Designing a minibinder for a Haloechinothrix salitolerans protein

The target is a bacterial transcriptional activator domain-containing protein from Haloechinothrix salitolerans.

Target sequence: MEAAQALDALLRDYHAKLAPDLDEAWLEAEREHLHQQVIGAMRALMSCHDEYEERKLATLDAIRALDPTNEALYREIIRTQARLGRHDAIDDTLDLLKRELDKLDERPSSEILQLARSLRSQQYER

Starting binder: MTPAQREVAALRKEANRLQRRADRLAEMEQTDEVKEEIFDLLDQIIPLLQRRKEIIDEVAAAL

The predicted pose of the binder on its target:
């Protein structure tokens, strides 16, 4: 009886060790597949012309939430906000990116910060 | 394969099928009809991606 309990505990521990390793590999693969499909959705979305900017922005935000550290999505969101005349929303979008990257001890790239400054300066030319 | 893994694979394959249609449309002249079909496809794709993320996150949390 004690030996059977000890063997059962060992088999459970052995199974738990293998299951996390297999689940980790599966999770990494499926996260990469999801990331690539988000990129594909973004690519198809970007083929649409300007008169759909509000719907484009809503769709971009939905796919941003699926891939929340992908700066390419945030760059396109702030470009779309600027085209809609919503330059005041750009800072909120950058704050969201900063919060998501902070979870990974990362900072926004100089590229998106320079883009945001450029878009904000364009509003003053009108 | 676990039931979760089987469901994720099925959702991924369907999303891929819809994405291939969207990619073909994106190469066409962007008439209003083409744009509306792209958005209709994206409206179908996004829930599939959302459901996959939910399952993936649930499995990860159970580890």
């Amino acid at each position: 009886m004690e030996a059977a309990q000890a063997l059962d505990a060992l088999l459970r521990d052995y199974h738990a060790k293998l299951a996390p390793d297999l689940d980790e590999a599966w999770l990494e693969a499926e996260r990469e597949h999801l990331h690539q499909q988000v990129i594909g959705a973004m690519r198809a979305l970007m083929s649409c012309h300007d008169e759909y900017e509000e719907r484009k922005l809503a769709t971009l935000d939905a796919i941003r939430a699926l891939d929340p550290t992908n700066e390419a999505l945030y760059r396109e969101i702030i470009r779309t906000q600027a085209r809609l005349g919503r330059h005041d929303a750009i800072d909120d979008t950058l704050d969201l990116l900063k919060r998501e990257l902070d979870k990974l001890d990362e900072r926004p790239s100089s590229e998106i910060l320079q883009l945001a400054r450029s878009l904000r300066s364009q509003q003053y030319e009108r | 394969m676990t039931p979760a893994q089987r469901e994720v694979a099925a959702l991924r394959k369907e999303a891929n099928r819809l994405q291939r249609r969207a990619d073909r449309l994106a190469e066409m002249e962007q008439t209003d009809e083409v744009k509306e079909e792209i958005f209709d496809l994206l409206d179908q794709i996004i829930p599939l991606l959302q459901r996959r993320k939910e399952i993936i996150d649930e499995v990860a949390a159970a580890l």

All structures and effects on binding here are computed rather than measured, and reflect how a predictive model judges the interface.

1. Q: In the starting binder, our reference, D23 and D43 form salt bridges with target R43 and R55, respectively. What does D23Q+D43Y do? A: The variant ranks about the same, so the reference stays. Q23 has no steady contact, while Y43 lies against target R55 and hydrogen-bonds to it. Either these salt bridges matter little or the tyrosine makes up for them.

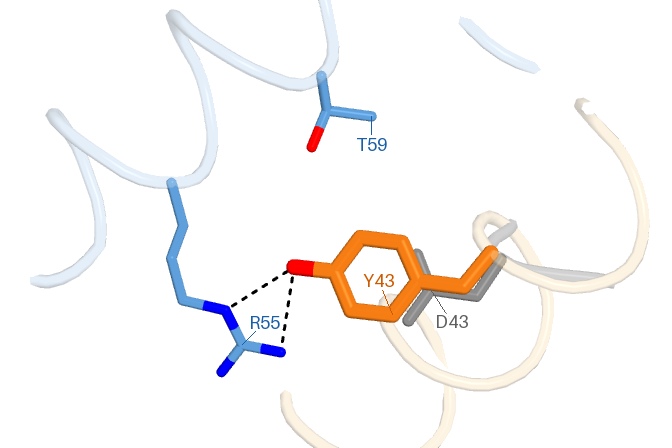
D43Y is shown near target R55 and T59, with the old side chain gray, the new one orange and target residues blue. Only one of the repeated predictions is pictured each time, with dashes for its possible hydrogen bonds; a bond that most other predictions lack is treated as absent in the text.

2. Q: Binder L42 packs against target A41, L45 and T59, and binder I46 against target A62 and I63. How does L42A+I46H fare? A: It is predicted to bind far more weakly and is dropped. A42 keeps only target L45, and H46 meets target A6 and L7 instead, suggesting a shifted pose. A smaller side chain and a more polar one probably undermine the hydrophobic center, though their effects cannot be separated.

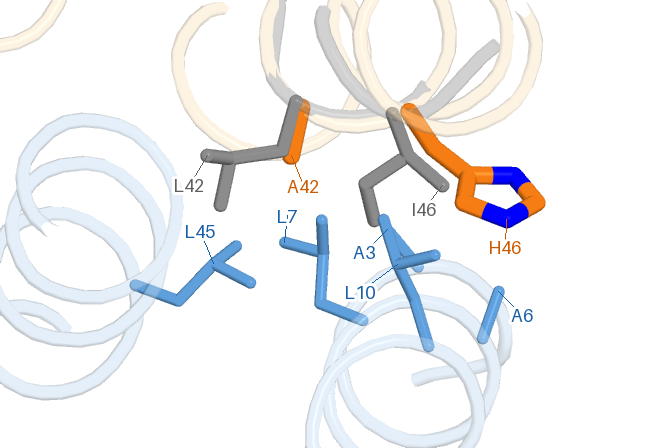
L42A+I46H is shown near target A6, L7 and L45, with the old binder overlaid on the new pose.

3. Q: Binder A26 grazes target A44 and S47, while binder F39 rests on target L45, C48, Y52, R55 and K56. What follows from A26Q+F39I? A: The ranking hardly moves, and neither replacement is kept. I39 retains only target C48, but Q26 packs against target A44 and hydrogen-bonds to S47. That gain may offset the loss of the ring.

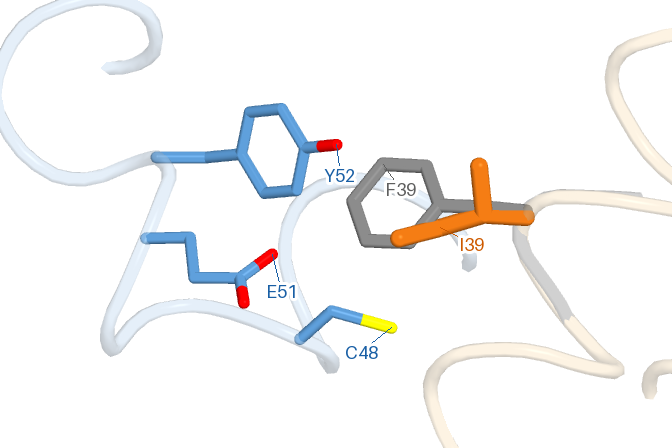
F39I is shown near target C48, E51 and Y52, with the old binder overlaid on the new pose.

4. Q: Binder D32 sits near the like-charged target E51, and binder L49 touches target L34, Q37 and L66. What about D32P+L49M? A: This pair is expected to enhance affinity and becomes the reference. P32 only brushes target Y52, while M49 keeps the leucine's partners and adds target V38. Relief of charge repulsion, a better fit by flexible methionine, or both could be responsible.

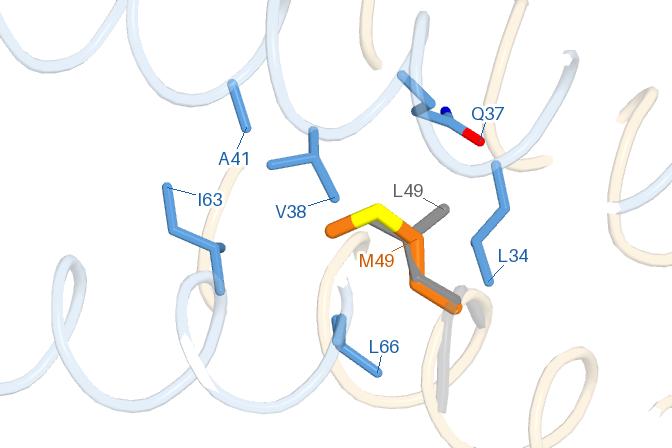
L49M is shown among target L34, Q37, V38 and L66.

5. Q: Binder E36 forms a salt bridge with target R55, and binder I56 lies against target E30 and R31. How does E36D+I56R compare? A: Predicted binding is essentially unchanged, and the reference stands. The shorter D36 trades its salt bridge for packing and a hydrogen bond with target Y52. R56 keeps the isoleucine's partners but brings positive charge near target R31, so gains and losses may cancel.

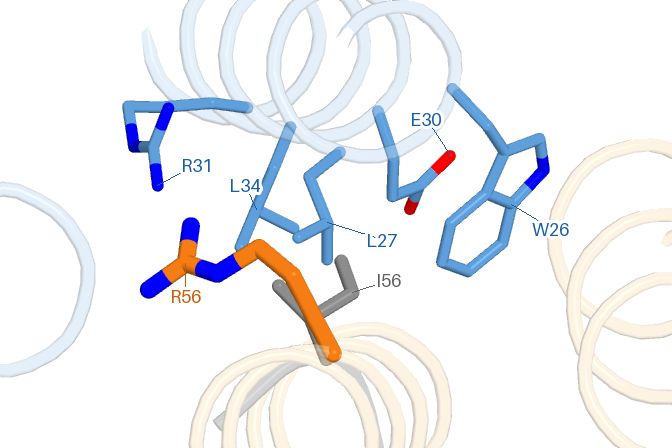
I56R is shown near target L27, E30 and R31.

6. Q: Binder F39 covers target L45, C48, Y52, R55 and K56, and binder L42 meets target A41, L45 and T59. What happens with F39I+L42H? A: The variant ranks worse and is set aside. I39 holds target C48, Y52 and R55, while H42 touches only target A41. Both leave target L45, so poorer hydrophobic packing is a likely cause, with neither replacement singled out.

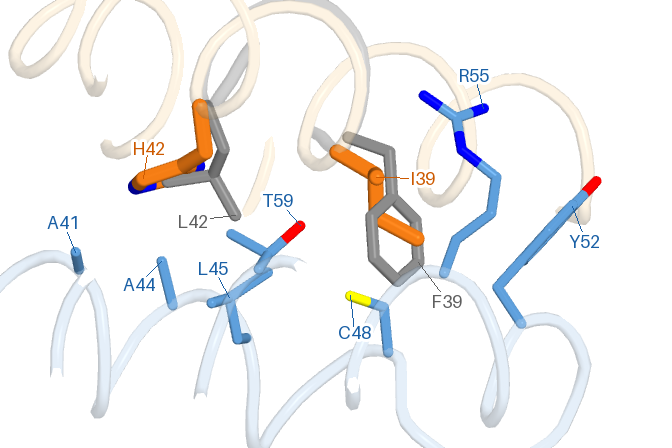
F39I+L42H is shown near target A41, L45, C48, Y52 and R55.

7. Q: Binder Q5 rests on target W26, and binder L42 on target A41, L45 and T59. What does Q5Y+L42F bring? A: No real change in affinity is expected, so the reference stays. Y5 still meets target W26, and F42 keeps the leucine's partners and adds target A44. Position 42 seems to accept a larger hydrophobic side chain without clear benefit.

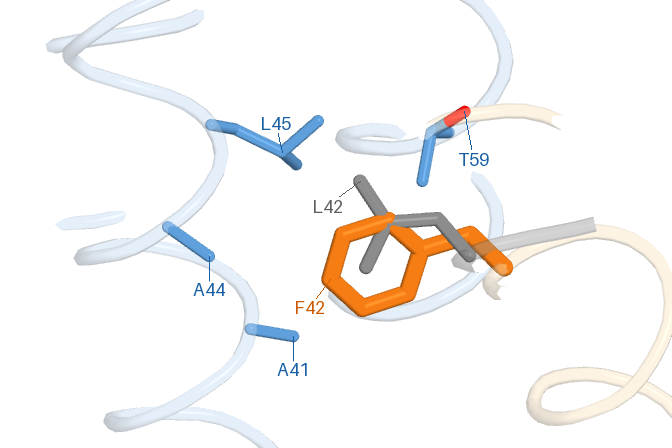
L42F is shown beside target A41, A44, L45 and T59.

8. Q: Binder K35 lies against target C48 and Y52. What is the effect of K35Q? A: The variant is predicted to bind more tightly and takes over as the reference. Q35 keeps both contacts, adds target H49 and hydrogen-bonds to the backbone of target S47 and H49. Its neutral amide probably suits the backbone groups exposed where the target helix turns into a loop.

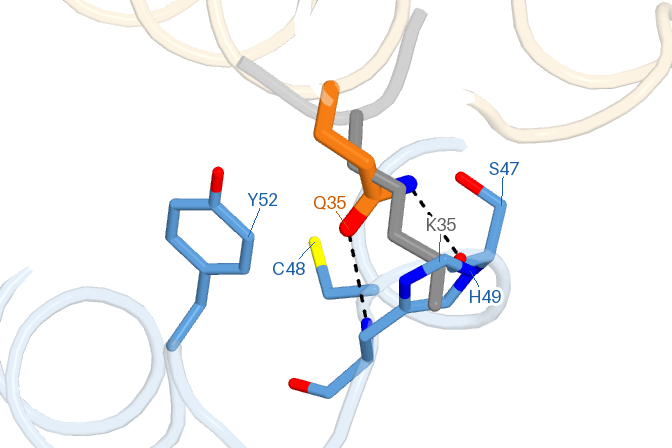
K35Q is shown beside target S47, C48, H49 and Y52.

9. Q: Binder D23 now only skims target G40 and R43, and binder A60 touches target L27. Where does D23E+A60S land? A: It ranks level with the reference and is not adopted. E23 hardly reaches target G40, while S60 swaps its contact for a hydrogen bond to target R31. Both positions look peripheral.

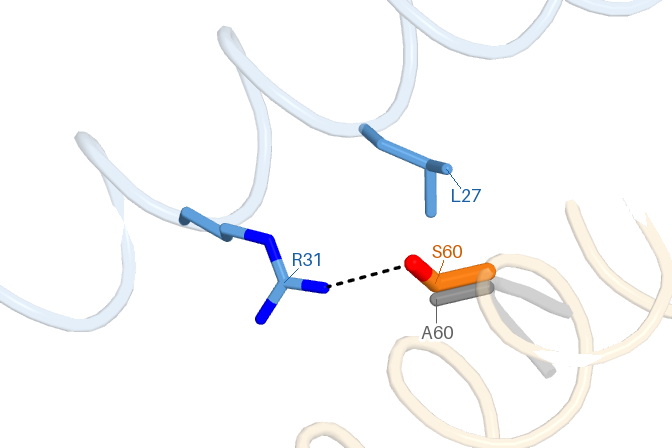
A60S is shown near target L27 and R31.

10. Q: Binder A15 has a backbone hydrogen bond with target Q37, and binder Q50 touches target L66. How does A15V+Q50R do? A: Predicted affinity stays about the same, and the reference is retained. V15 packs against target Q37, and R50 still meets target L66. Arginine and glutamine can presumably offer that leucine similar stretches of carbon chain.

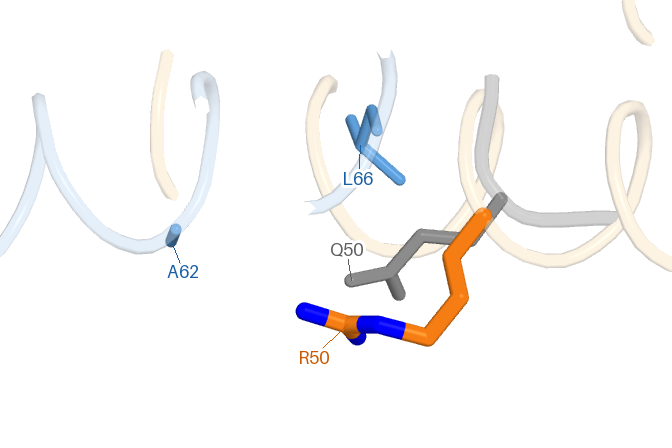
Q50R is shown near target A62 and L66.

11. Q: Binder D43 forms a salt bridge with target R55. What comes of D43P? A: It is expected to reduce affinity and is discarded. P43 has no steady contact, and binder D40 also loses its salt bridge to target R55. Since variant 1 tolerated losing both bridges, proline's strain on the binder's second helix, or its failure to supply a substitute contact, may be the cause.

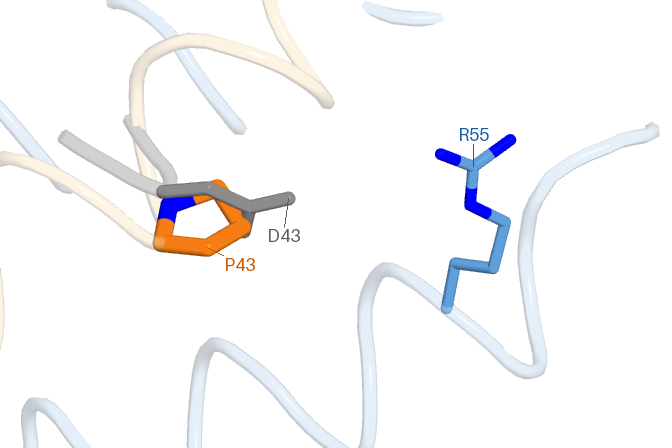
D43P is shown near target R55.

12. Q: Binder F39 spans target L45, C48, Y52, R55 and K56. What does F39I do alone? A: Binding is predicted to weaken, so F39 stays. I39 no longer reaches target L45 or K56, suggesting that this patch needs the broad ring. This replacement could explain variant 6, and A26Q may have masked its cost in variant 3, though the reference has since changed.

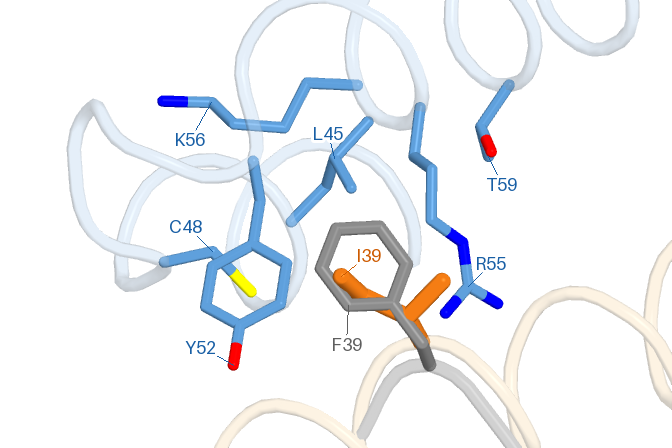
F39I is shown among target L45, C48, Y52, R55 and K56.

13. Q: Binder R52 hydrogen-bonds to target Q37, and binder A60 touches target L27. What results from R52P+A60K? A: The variant ranks much like the reference, which stays. P52 has no steady contact, and K60 still lies against target L27. The hydrogen bond appears dispensable, but the contacts do not explain why a helical proline is tolerated here.

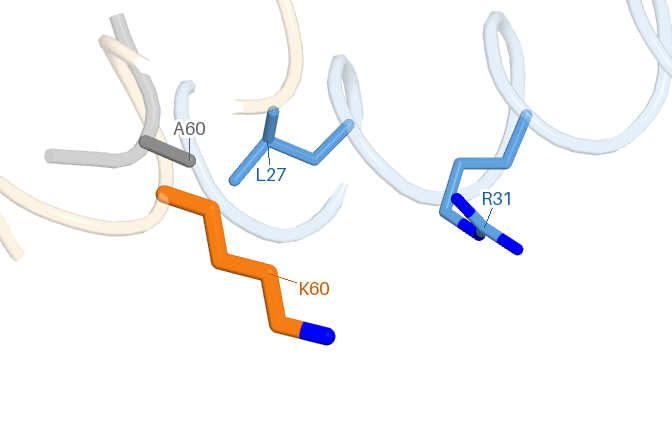
A60K is shown near target L27 and R31.

14. Q: Binder K53 packs against target L34 and L66, and binder I56 against target E30 and R31. How does K53P+I56V turn out? A: It ranks far worse and is abandoned. The model cannot place the binder with confidence, so no new contacts can be trusted. Proline may distort the helix where it meets the two leucines, but the smaller valine could also contribute.

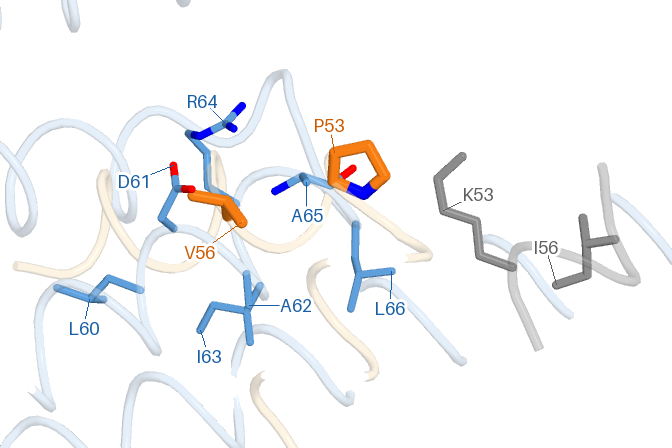
K53P+I56V is shown near target A62, I63 and L66, with the variant overlaid on the earlier design's pose.

15. Q: Binder A15 has a backbone hydrogen bond with target Q37, and binder Q30, in the loop, touches target H49. What does A15R+Q30K change? A: Tighter binding is predicted, making this the reference. R15 packs against target Q37 and hydrogen-bonds to it, K30 meets target S47 as well as H49, and binder R52 gains a salt bridge to target E30. Longer side chains may help through their reach, though neither is tested alone.

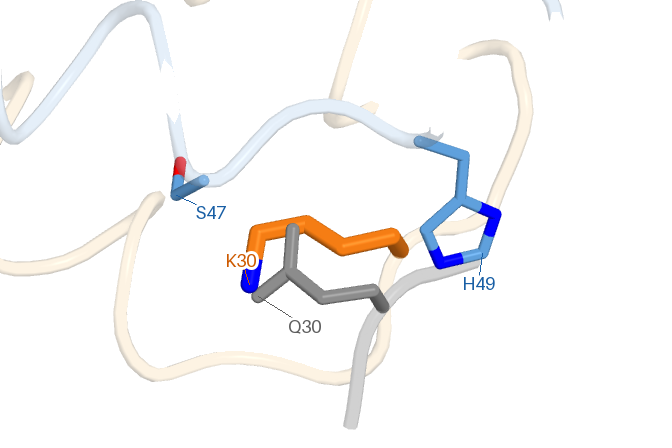
Q30K is shown beside target S47 and H49.

16. Q: Binder I38 rests against target C48. How does I38T compare? A: The variant is predicted to bind more weakly, and I38 stays. T38 has no steady contact, although binder D40 and D43 gain salt bridges to target R55. Smaller, polar threonine probably gives up hydrophobic packing that those bridges cannot repay.

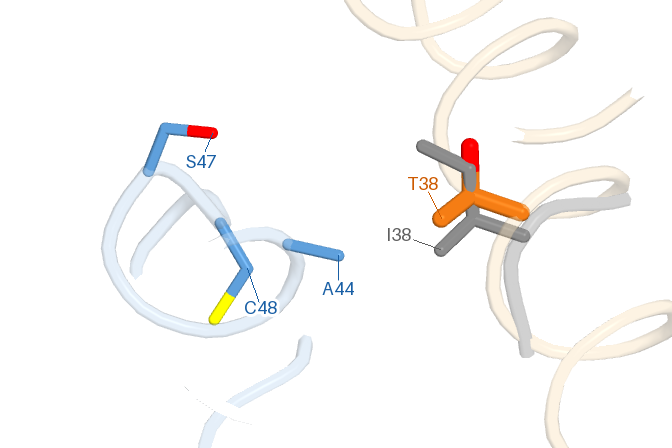
I38T is shown near target A44, S47 and C48.

The best design carries A15R+Q30K+D32P+K35Q+L49M. It ranks far better than the start, and its predicted interface is confident.

Final binder: MTPAQREVAALRKERNRLQRRADRLAEMEKTPEVQEEIFDLLDQIIPLMQRRKEIIDEVAAAL

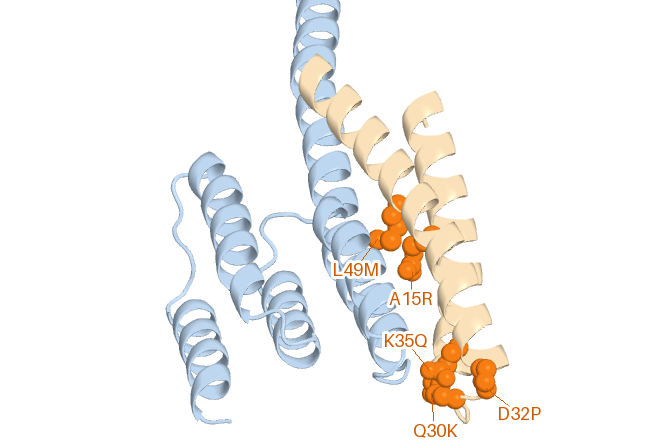
The whole final complex is shown with the target pale blue, the binder pale orange and the changed side chains as orange spheres.

The predictions favor a hydrophobic face on the binder's second helix: isoleucine at 38 against target C48, an aromatic ring at 39 reaching target L45 through K56, and leucine or phenylalanine at 42. Paired replacements also support I46 against target A62 and I63, and M49 against target L34, V38 and L66.

Around that face, they favor glutamine at binder position 35 for the target's loop backbone. Less certainly, they favor long side chains at binder positions 15 and 30, reaching target Q37 and H49, and an uncharged residue at binder position 32 near target E51.

They disfavor shrinking the binder's central side chains or making them polar, as well as proline at 43 and probably at 53. Salt bridges to target R55 appear to be no substitute for close hydrophobic packing.